The site on this HigA-family addiction module antidote protein, from an unclassified Stenotrophomonas, mixes greasy and charged chemistry. Leucines, prolines and phenylalanines lie among aspartates, glutamates and arginines, so a binder has to cover nonpolar surface without stranding charges away from water or a partner.

Target sequence: MNSRVHPKSTRRAPVTPPRSKQLLPPHPGDILSEDFMRPLKLSGRALACAIGVSPTRIATIASGKAAITADTAIRLGRYFDTSPWFWMNLQVRFDLESAQVQASETAGRILRYDSRGLPTW

Starting design, a helical minibinder of 69 residues: MSEEEERERRRRIYIEILERLARRWKDYPGGLEFMLQFLEEVRPILEEGPGNENVVEEVEELIREIASQ

Structure prediction before any mutation:
Amino acid sequence: MNSRVHPKSTRRAPVTPPRSKQLLPPHPGDILSEDFMRPLKLSGRALACAIGVSPTRIATIASGKAAITADTAIRLGRYFDTSPWFWMNLQVRFDLESAQVQASETAGRILRYDSRGLPTW
Amino acid sequence: MSEEEERERRRRIYIEILERLARRWKDYPGGLEFMLQFLEEVRPILEEGPGNENVVEEVEELIREIASQ
């Protein structure tokens, strides 16, 4: 049975069901709205005014329609006394883990670098 | 409001933010690690001023307690 890797085992359905209790981190927009703005009693308009962006910009970040960009991360870090890296890391973690859910089978087909075929010198 | 009172108000607000985040992240794998990273990001706010050397340790204990629930 050693070769019965499910015929053509390179094609595996994802084991994660859709909309299940996915192991995704909280969305960066939820963190901004629920965990910063709400305790600080900041409206989206007030935050937008304070950091010099449009209220629509804040709304689209909070709803997940727009990513936190480096420019916005710098502004948020200045306003909230965090580093810009805090906001960028939230976005990067969410993006990476979301993409891993979508792309895990495709990435699994990429062969690792293999130096054993290189000349020995 | 004095600068000392403003620092204390800001510290209390960020402790509230940390608690909210801890509850949001408690059910996600790696959530505790992420919360501890955020705690380090805001350490200067929590430790600002004399007499606050133990605040970060106390908040870490709170975060770990929440994560264990």

All structures here are computer models, and all binding outcomes are predicted from them rather than measured. Each variant is built on the best design so far, called the template.

At the start, binder helix 1 lies along the target helix bearing I31, D35 and P39. The following binder loop meets target L23 to P25, and binder helix 2 covers target S83, F86 and L90.

## Variant 1

Change: E16F+R24N+G30W. Predicted effect on the binder's hold on the target: looser. In the template, binder R24 forms a salt bridge with target D35, binder E16 rests on target P39, and binder G30 grazes target R93. Asparagine cannot supply arginine's charge, which may matter, but the variant cannot be placed reliably, so its contacts are unknown.

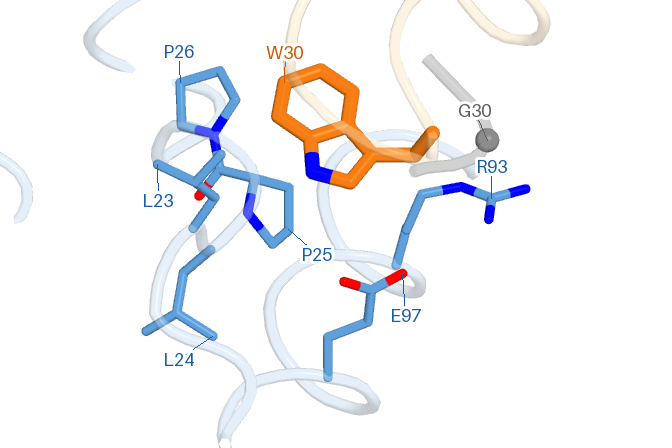
G30W near target L23 to P26, R93 and E97, with the old side chain gray, the new one orange and target residues blue. The close-ups each come from a single predicted structure, whose polar contacts are dashed; the description keeps to bonds found in a majority of the models.

## Variant 2

With R24Q+E41I, the modelled association with the target seems to deteriorate sharply. The changes remove the charge that pairs with target D35 and the helix 2 carboxylate that hydrogen-bonds to target S83. No dependable binding geometry emerges, perhaps because both helices lose a polar anchor at once.

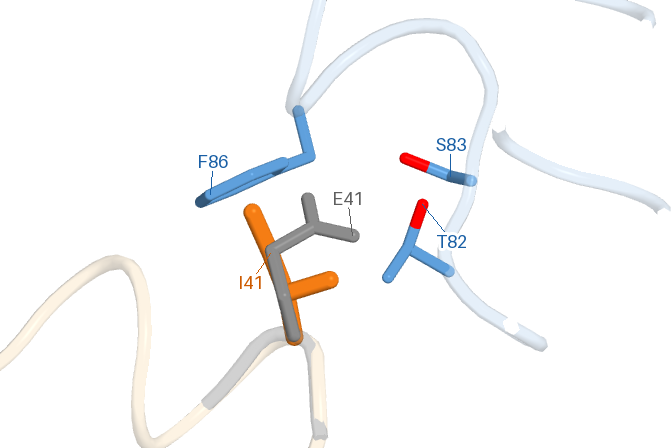
E41I beside target T82, S83 and F86, with the variant laid onto the template's pose.

## Variant 3

N54H is predicted to render the binder more potent at binding than the template. Neither residue makes lasting contact with the target from this position in helix 3. Binder R24 stops packing against target D35, which does not explain the gain. N54H is carried forward.

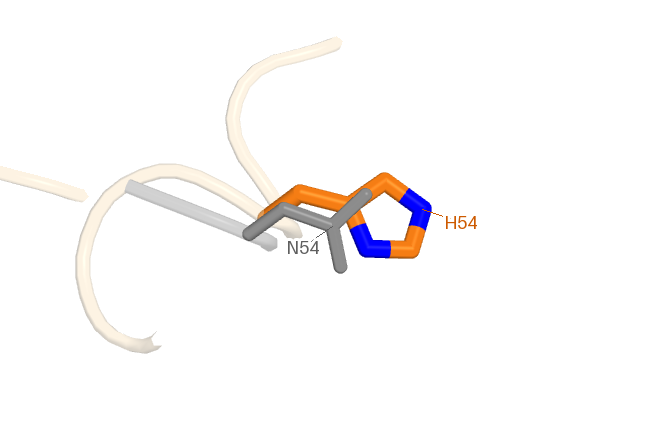
N54H, with no target residue close enough to draw.

## Variant 4

The binder bearing R11K+E41D+L62K is expected to engage the target less tightly than the template does. Binder E41 hydrogen-bonds to target S83 and lies against F86, whereas the shorter aspartate only skims them. Binder I17 also loses target P39, and binder W25 loses target I31. Reduced reach is a possible cause, but the new lysines, though outside the interface, could share the blame.

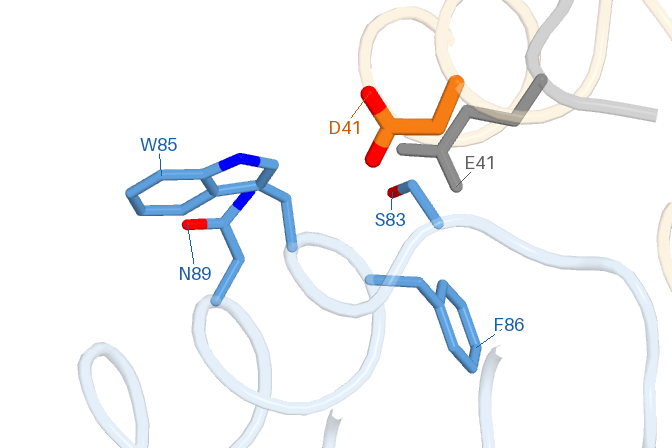
E41D among target S83, W85, F86 and N89.

## Variant 5

Introduced into this binder, R20K+L21T+R24Y is a large predicted setback for binding. In the template, both helix 1 arginines form salt bridges with target D35, and the leucine sits against target I31 and D35. The variant has no trustworthy placement. Trading a charge for a ring and a leucine for a small polar residue plausibly spoils the fit around that aspartate.

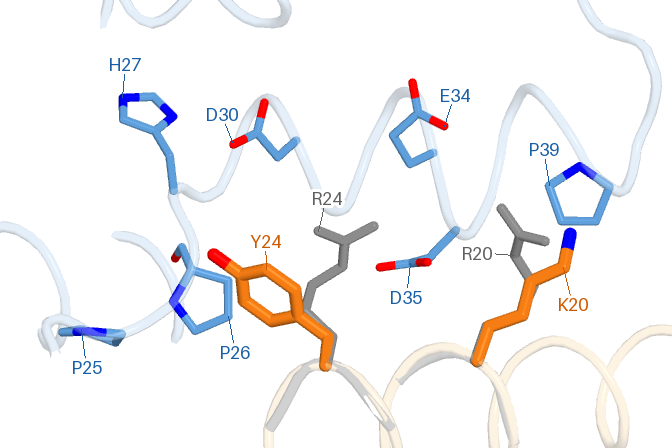
R24Y and R20K near target P26, D30, E34, D35 and P39, with the variant laid onto the template's pose.

## Variant 6

Change: M35P+E61R. Computed effect on the binder's hold: much tighter. Neither position, in helices 2 and 3 respectively, steadily touches the target before or after. Elsewhere, binder Y14 moves its hydrogen bond from the target's F80 backbone to D81, and binder E16 and R24 gain packing on target P39 and D35. Binder L21 and W25 give up target I31 and R93.

Proline restricts the backbone and might alter how helix 2 sits, but the contacts do not explain so large a gain, and neither change is tested alone. Both enter the template.

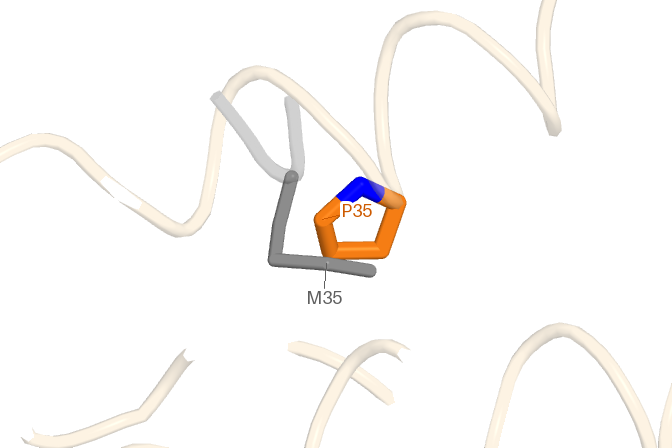
M35P, with no target residue within drawing distance.

## Variant 7

With Y28W+L36F+E41D, the predicted association seems to improve. In the binder loop, tryptophan gives up tyrosine's contacts with target R93 and E97, including a hydrogen bond to E97, and spreads across target L23, L24, P25 and P26. A broad indole plausibly suits this leucine and proline surface. Binder L21 also gains target F86, and binder W25 regains target R93.

The binder's new F36 has no steady target contact. Its D41 keeps the hydrogen bond to the backbone of target S83 but loses the one to the side chain. E41D also appears in the unsuccessful variant 4, so it may be merely tolerated. All three changes are kept.

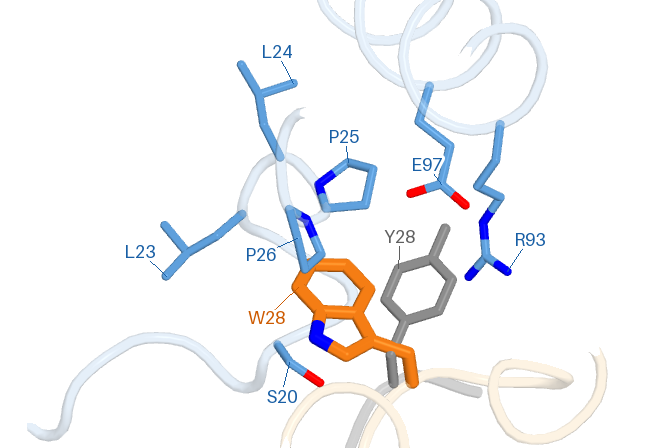
Y28W alongside target L23 to P26, R93 and E97.

## Variant 8

W25L+W28K+F34Y may leave the binder less potent at binding than the template, according to the prediction. Leucine at the end of helix 1 keeps target P26 and I31 but loses P25, L90 and R93. The loop lysine holds only target P26, and the helix 2 tyrosine only target L90. New salt bridges from binder R20 and R24 to target E34 and D30 apparently cannot replace the aromatic coverage.

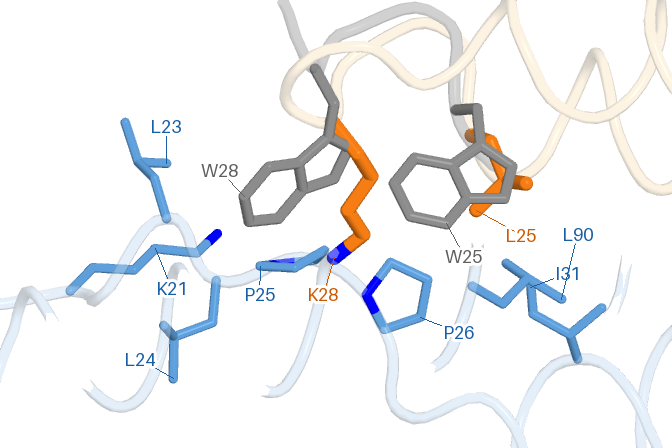
W28K and W25L against target L23 to P26, I31 and L90.

## Variant 9

The binder bearing Y14F+E16L+W25F is modelled as engaging the target less tightly than the template does. Without its hydroxyl, binder residue 14 still touches target D81 but cannot hydrogen-bond to it. Binder L16 hardly reaches target P39, and the smaller ring of binder F25 loses target P25 and R93. Any of these helix 1 losses could contribute.

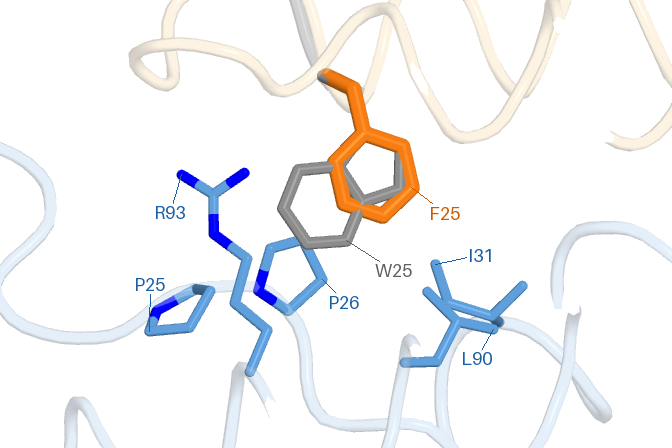
W25F with target P25, P26, I31, L90 and R93.

## Variant 10

I13M+W28R is predicted to be a roughly neutral change for binding. Arginine still lies across target P25 and P26 and hydrogen-bonds to the backbone of L23 and L24, suggesting another way to hold this target loop. In helix 1, methionine keeps target L40 and adds P39. The effects could offset each other, and the template stays as it is.

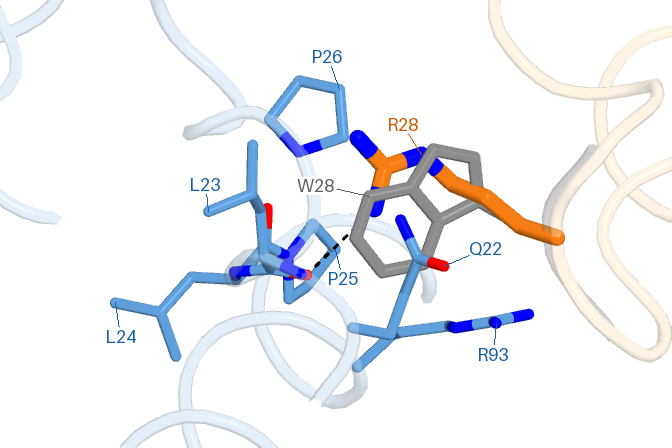
W28R near target Q22 to P26 and R93, with the old binder laid onto the new pose.

## Variant 11

Change: Y14N+W28K+F34G. Expected effect on the binder's hold: much looser. Asparagine preserves the hydrogen bond and packing with target D81, so suspicion falls more on the other changes. Lysine again retains only target P26, while glycine removes the ring that covers target N89, L90 and R93 and may also destabilize binder helix 2.

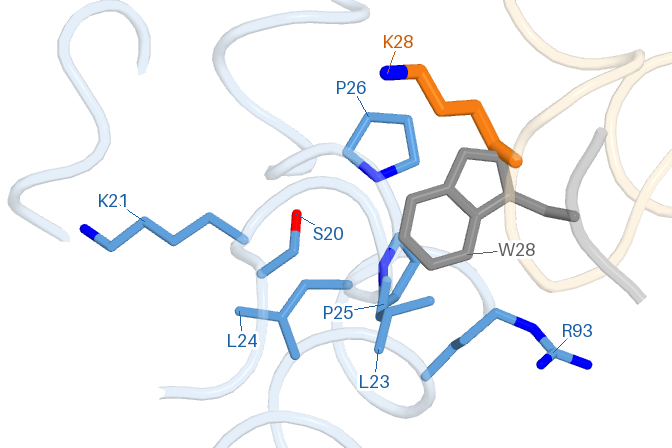
W28K facing target L23 to P26 and R93.

## Variant 12

With I45V, the computed association seems to hold. Isoleucine in helix 2 rests against target D81, while the smaller valine only brushes it. This contact between hydrocarbon and an acidic residue apparently contributes little. The template keeps I45.

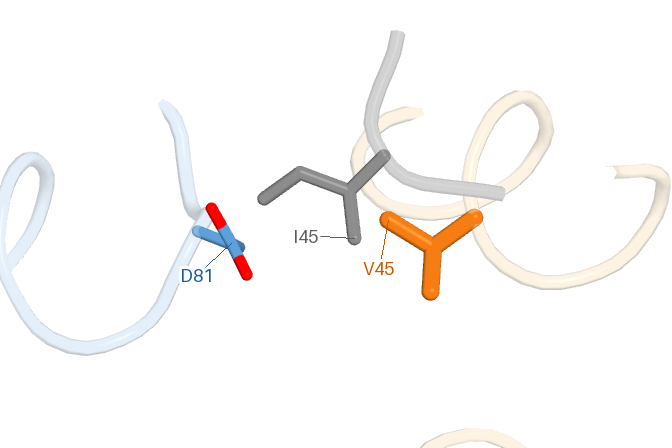
I45V next to target D81.

## Variant 13

D27I is expected to leave the binder about as potent at binding as the template. Neither side chain settles against the target from this loop position, so the added hydrophobic surface probably has nothing to cover. The change is not adopted.

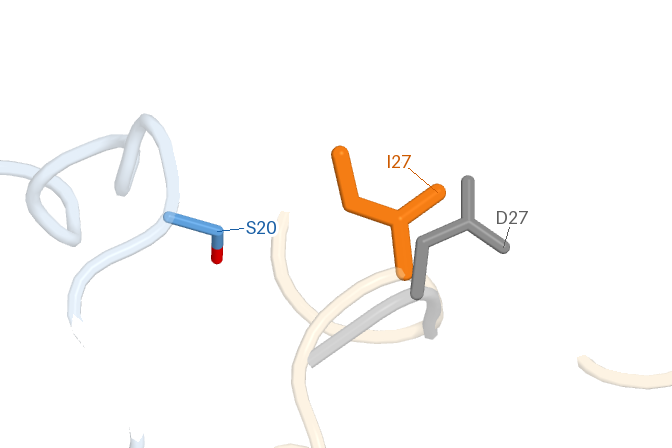
D27I near target S20.

## Variant 14

The binder bearing Y14M+L21V+P29W is predicted to engage the target far less tightly than the template does. Methionine loses the hydrogen bond and packing with target D81. Valine falls short of target F86 and scarcely meets D35. With tryptophan at 29, the binder loop's backbone hydrogen bond to target R93 disappears. The size of the drop may reflect several parts of the interface weakening together.

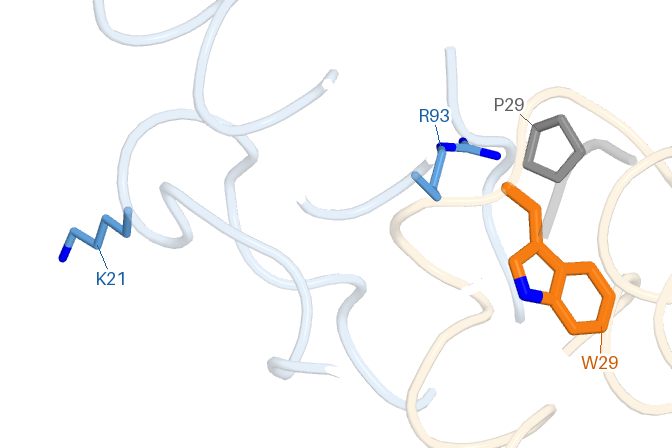
P29W with target K21 and R93.

## Variant 15

Introduced into this binder, W28T+Q37H+D41Q is a major setback for predicted binding. Threonine makes only glancing contact with target P26 and R93, leaving the leucine and proline stretch largely uncovered. In helix 2, histidine trades a hydrogen bond to target N89 for one to S83 and adds packing on W85, while binder Q41 loses target S83 and keeps only T82. Histidine's new contacts seem insufficient to offset the losses.

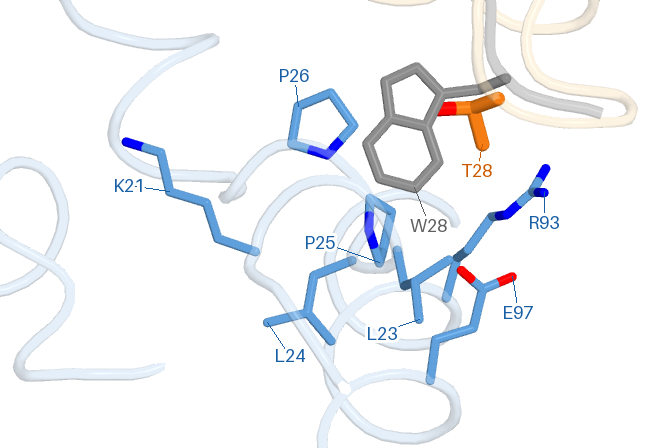
W28T opposite target L23 to P26, R93 and E97.

## Variant 16

Change: W28N+F34Y+Q37D. Modelled effect on the binder's hold: looser. Asparagine only skims the target prolines, and aspartate loses glutamine's hydrogen bond to target N89 and most of its contact with F86. Tyrosine preserves the packing on target N89, L90 and R93 here, making the two shortened side chains the likelier causes.

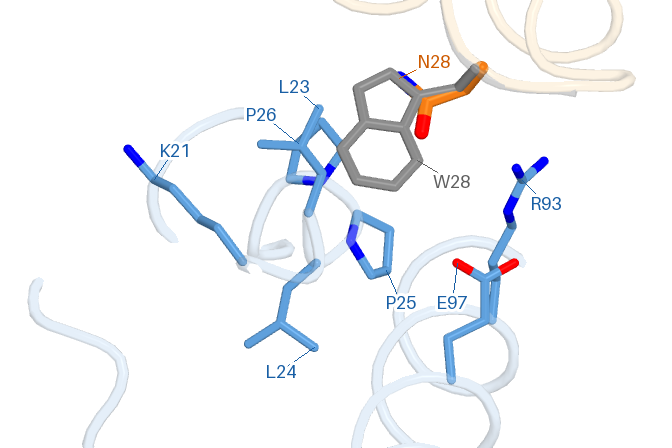
W28N beside target L23 to P26, R93 and E97.

## Variant 17

With P29K, the predicted association seems to hold. This loop residue hydrogen-bonds to target R93 through its backbone, and lysine preserves that bond. Proline therefore appears dispensable, although the bond's loss in variant 14 cautions against assuming that any side chain fits. The template retains P29.

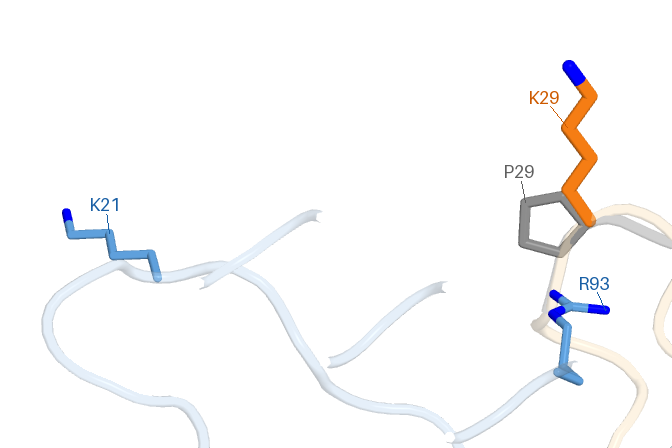
P29K near target K21 and R93.

## Variant 18

R10A+Q37M+V42A is computed to render the binder less potent at binding than the template. Alanine at 10 removes a helix 1 salt bridge to target D81, and binder Y14 also loses its packing there. Methionine keeps target F86 but lacks glutamine's hydrogen bond to target N89. Binder V42 only grazes the target to begin with, so the lost polar pairings are the more plausible explanation.

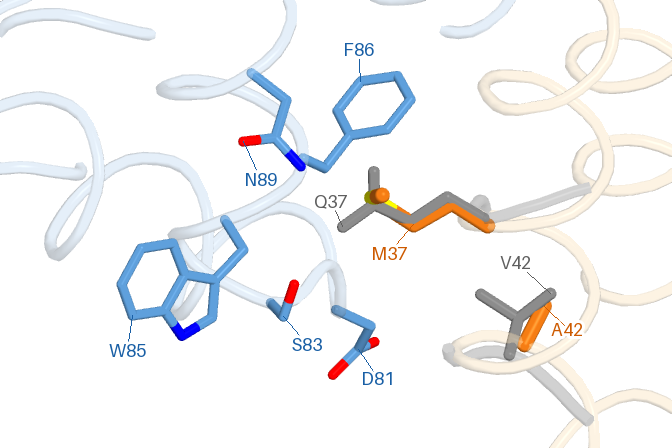
Q37M and V42A with target D81, S83, W85, F86 and N89.

## What the target wants

The best design is variant 7, which carries Y28W+M35P+L36F+E41D+N54H+E61R and is predicted to bind far better than the start, with a confidently modelled interface.

Final sequence: MSEEEERERRRRIYIEILERLARRWKDWPGGLEFPFQFLEDVRPILEEGPGNEHVVEEVERLIREIASQ

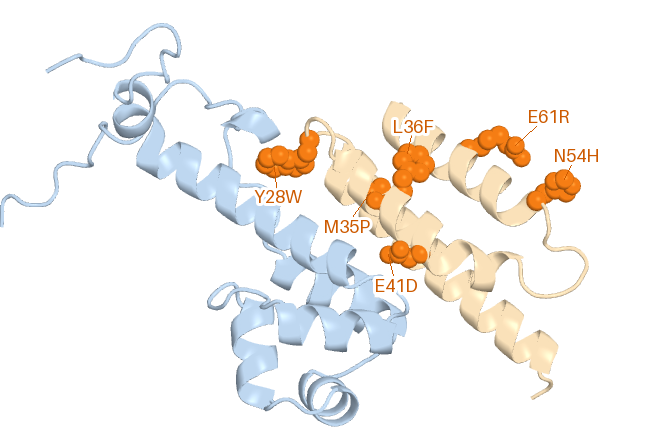
The final complex, with the target pale blue, the binder pale orange and side chains that differ from the start as orange spheres.

The predictions favor large aromatic side chains over the target's nonpolar surface. Binder W28 covers target L23 to P26, binder W25 spans the target's loop prolines, I31 and L90, and binder F34 covers target N89, L90 and R93. Arginine is a possible alternative at binder position 28, but every variant with lysine, threonine or asparagine there fares worse, as do those that shrink W25. Binder I17, L21 and F38 complete the packing around target F36 and F86, though I17 and F38 are never varied.

Around this core, the models favor matched polar partners: binder R10 and Y14 for target D81, binder R20 and R24 for the target's E34 backbone and D35, binder Q37 for target N89, and a carboxylate at binder position 41 for target S83. They argue against stripping out these groups or shortening L21. That evidence comes from combined changes, so each residue's share is an inference.

Single changes at binder positions 27, 29 and 45 make little predicted difference. N54H and the pair M35P+E61R are worth keeping for their predicted gains, even though direct contacts do not account for them.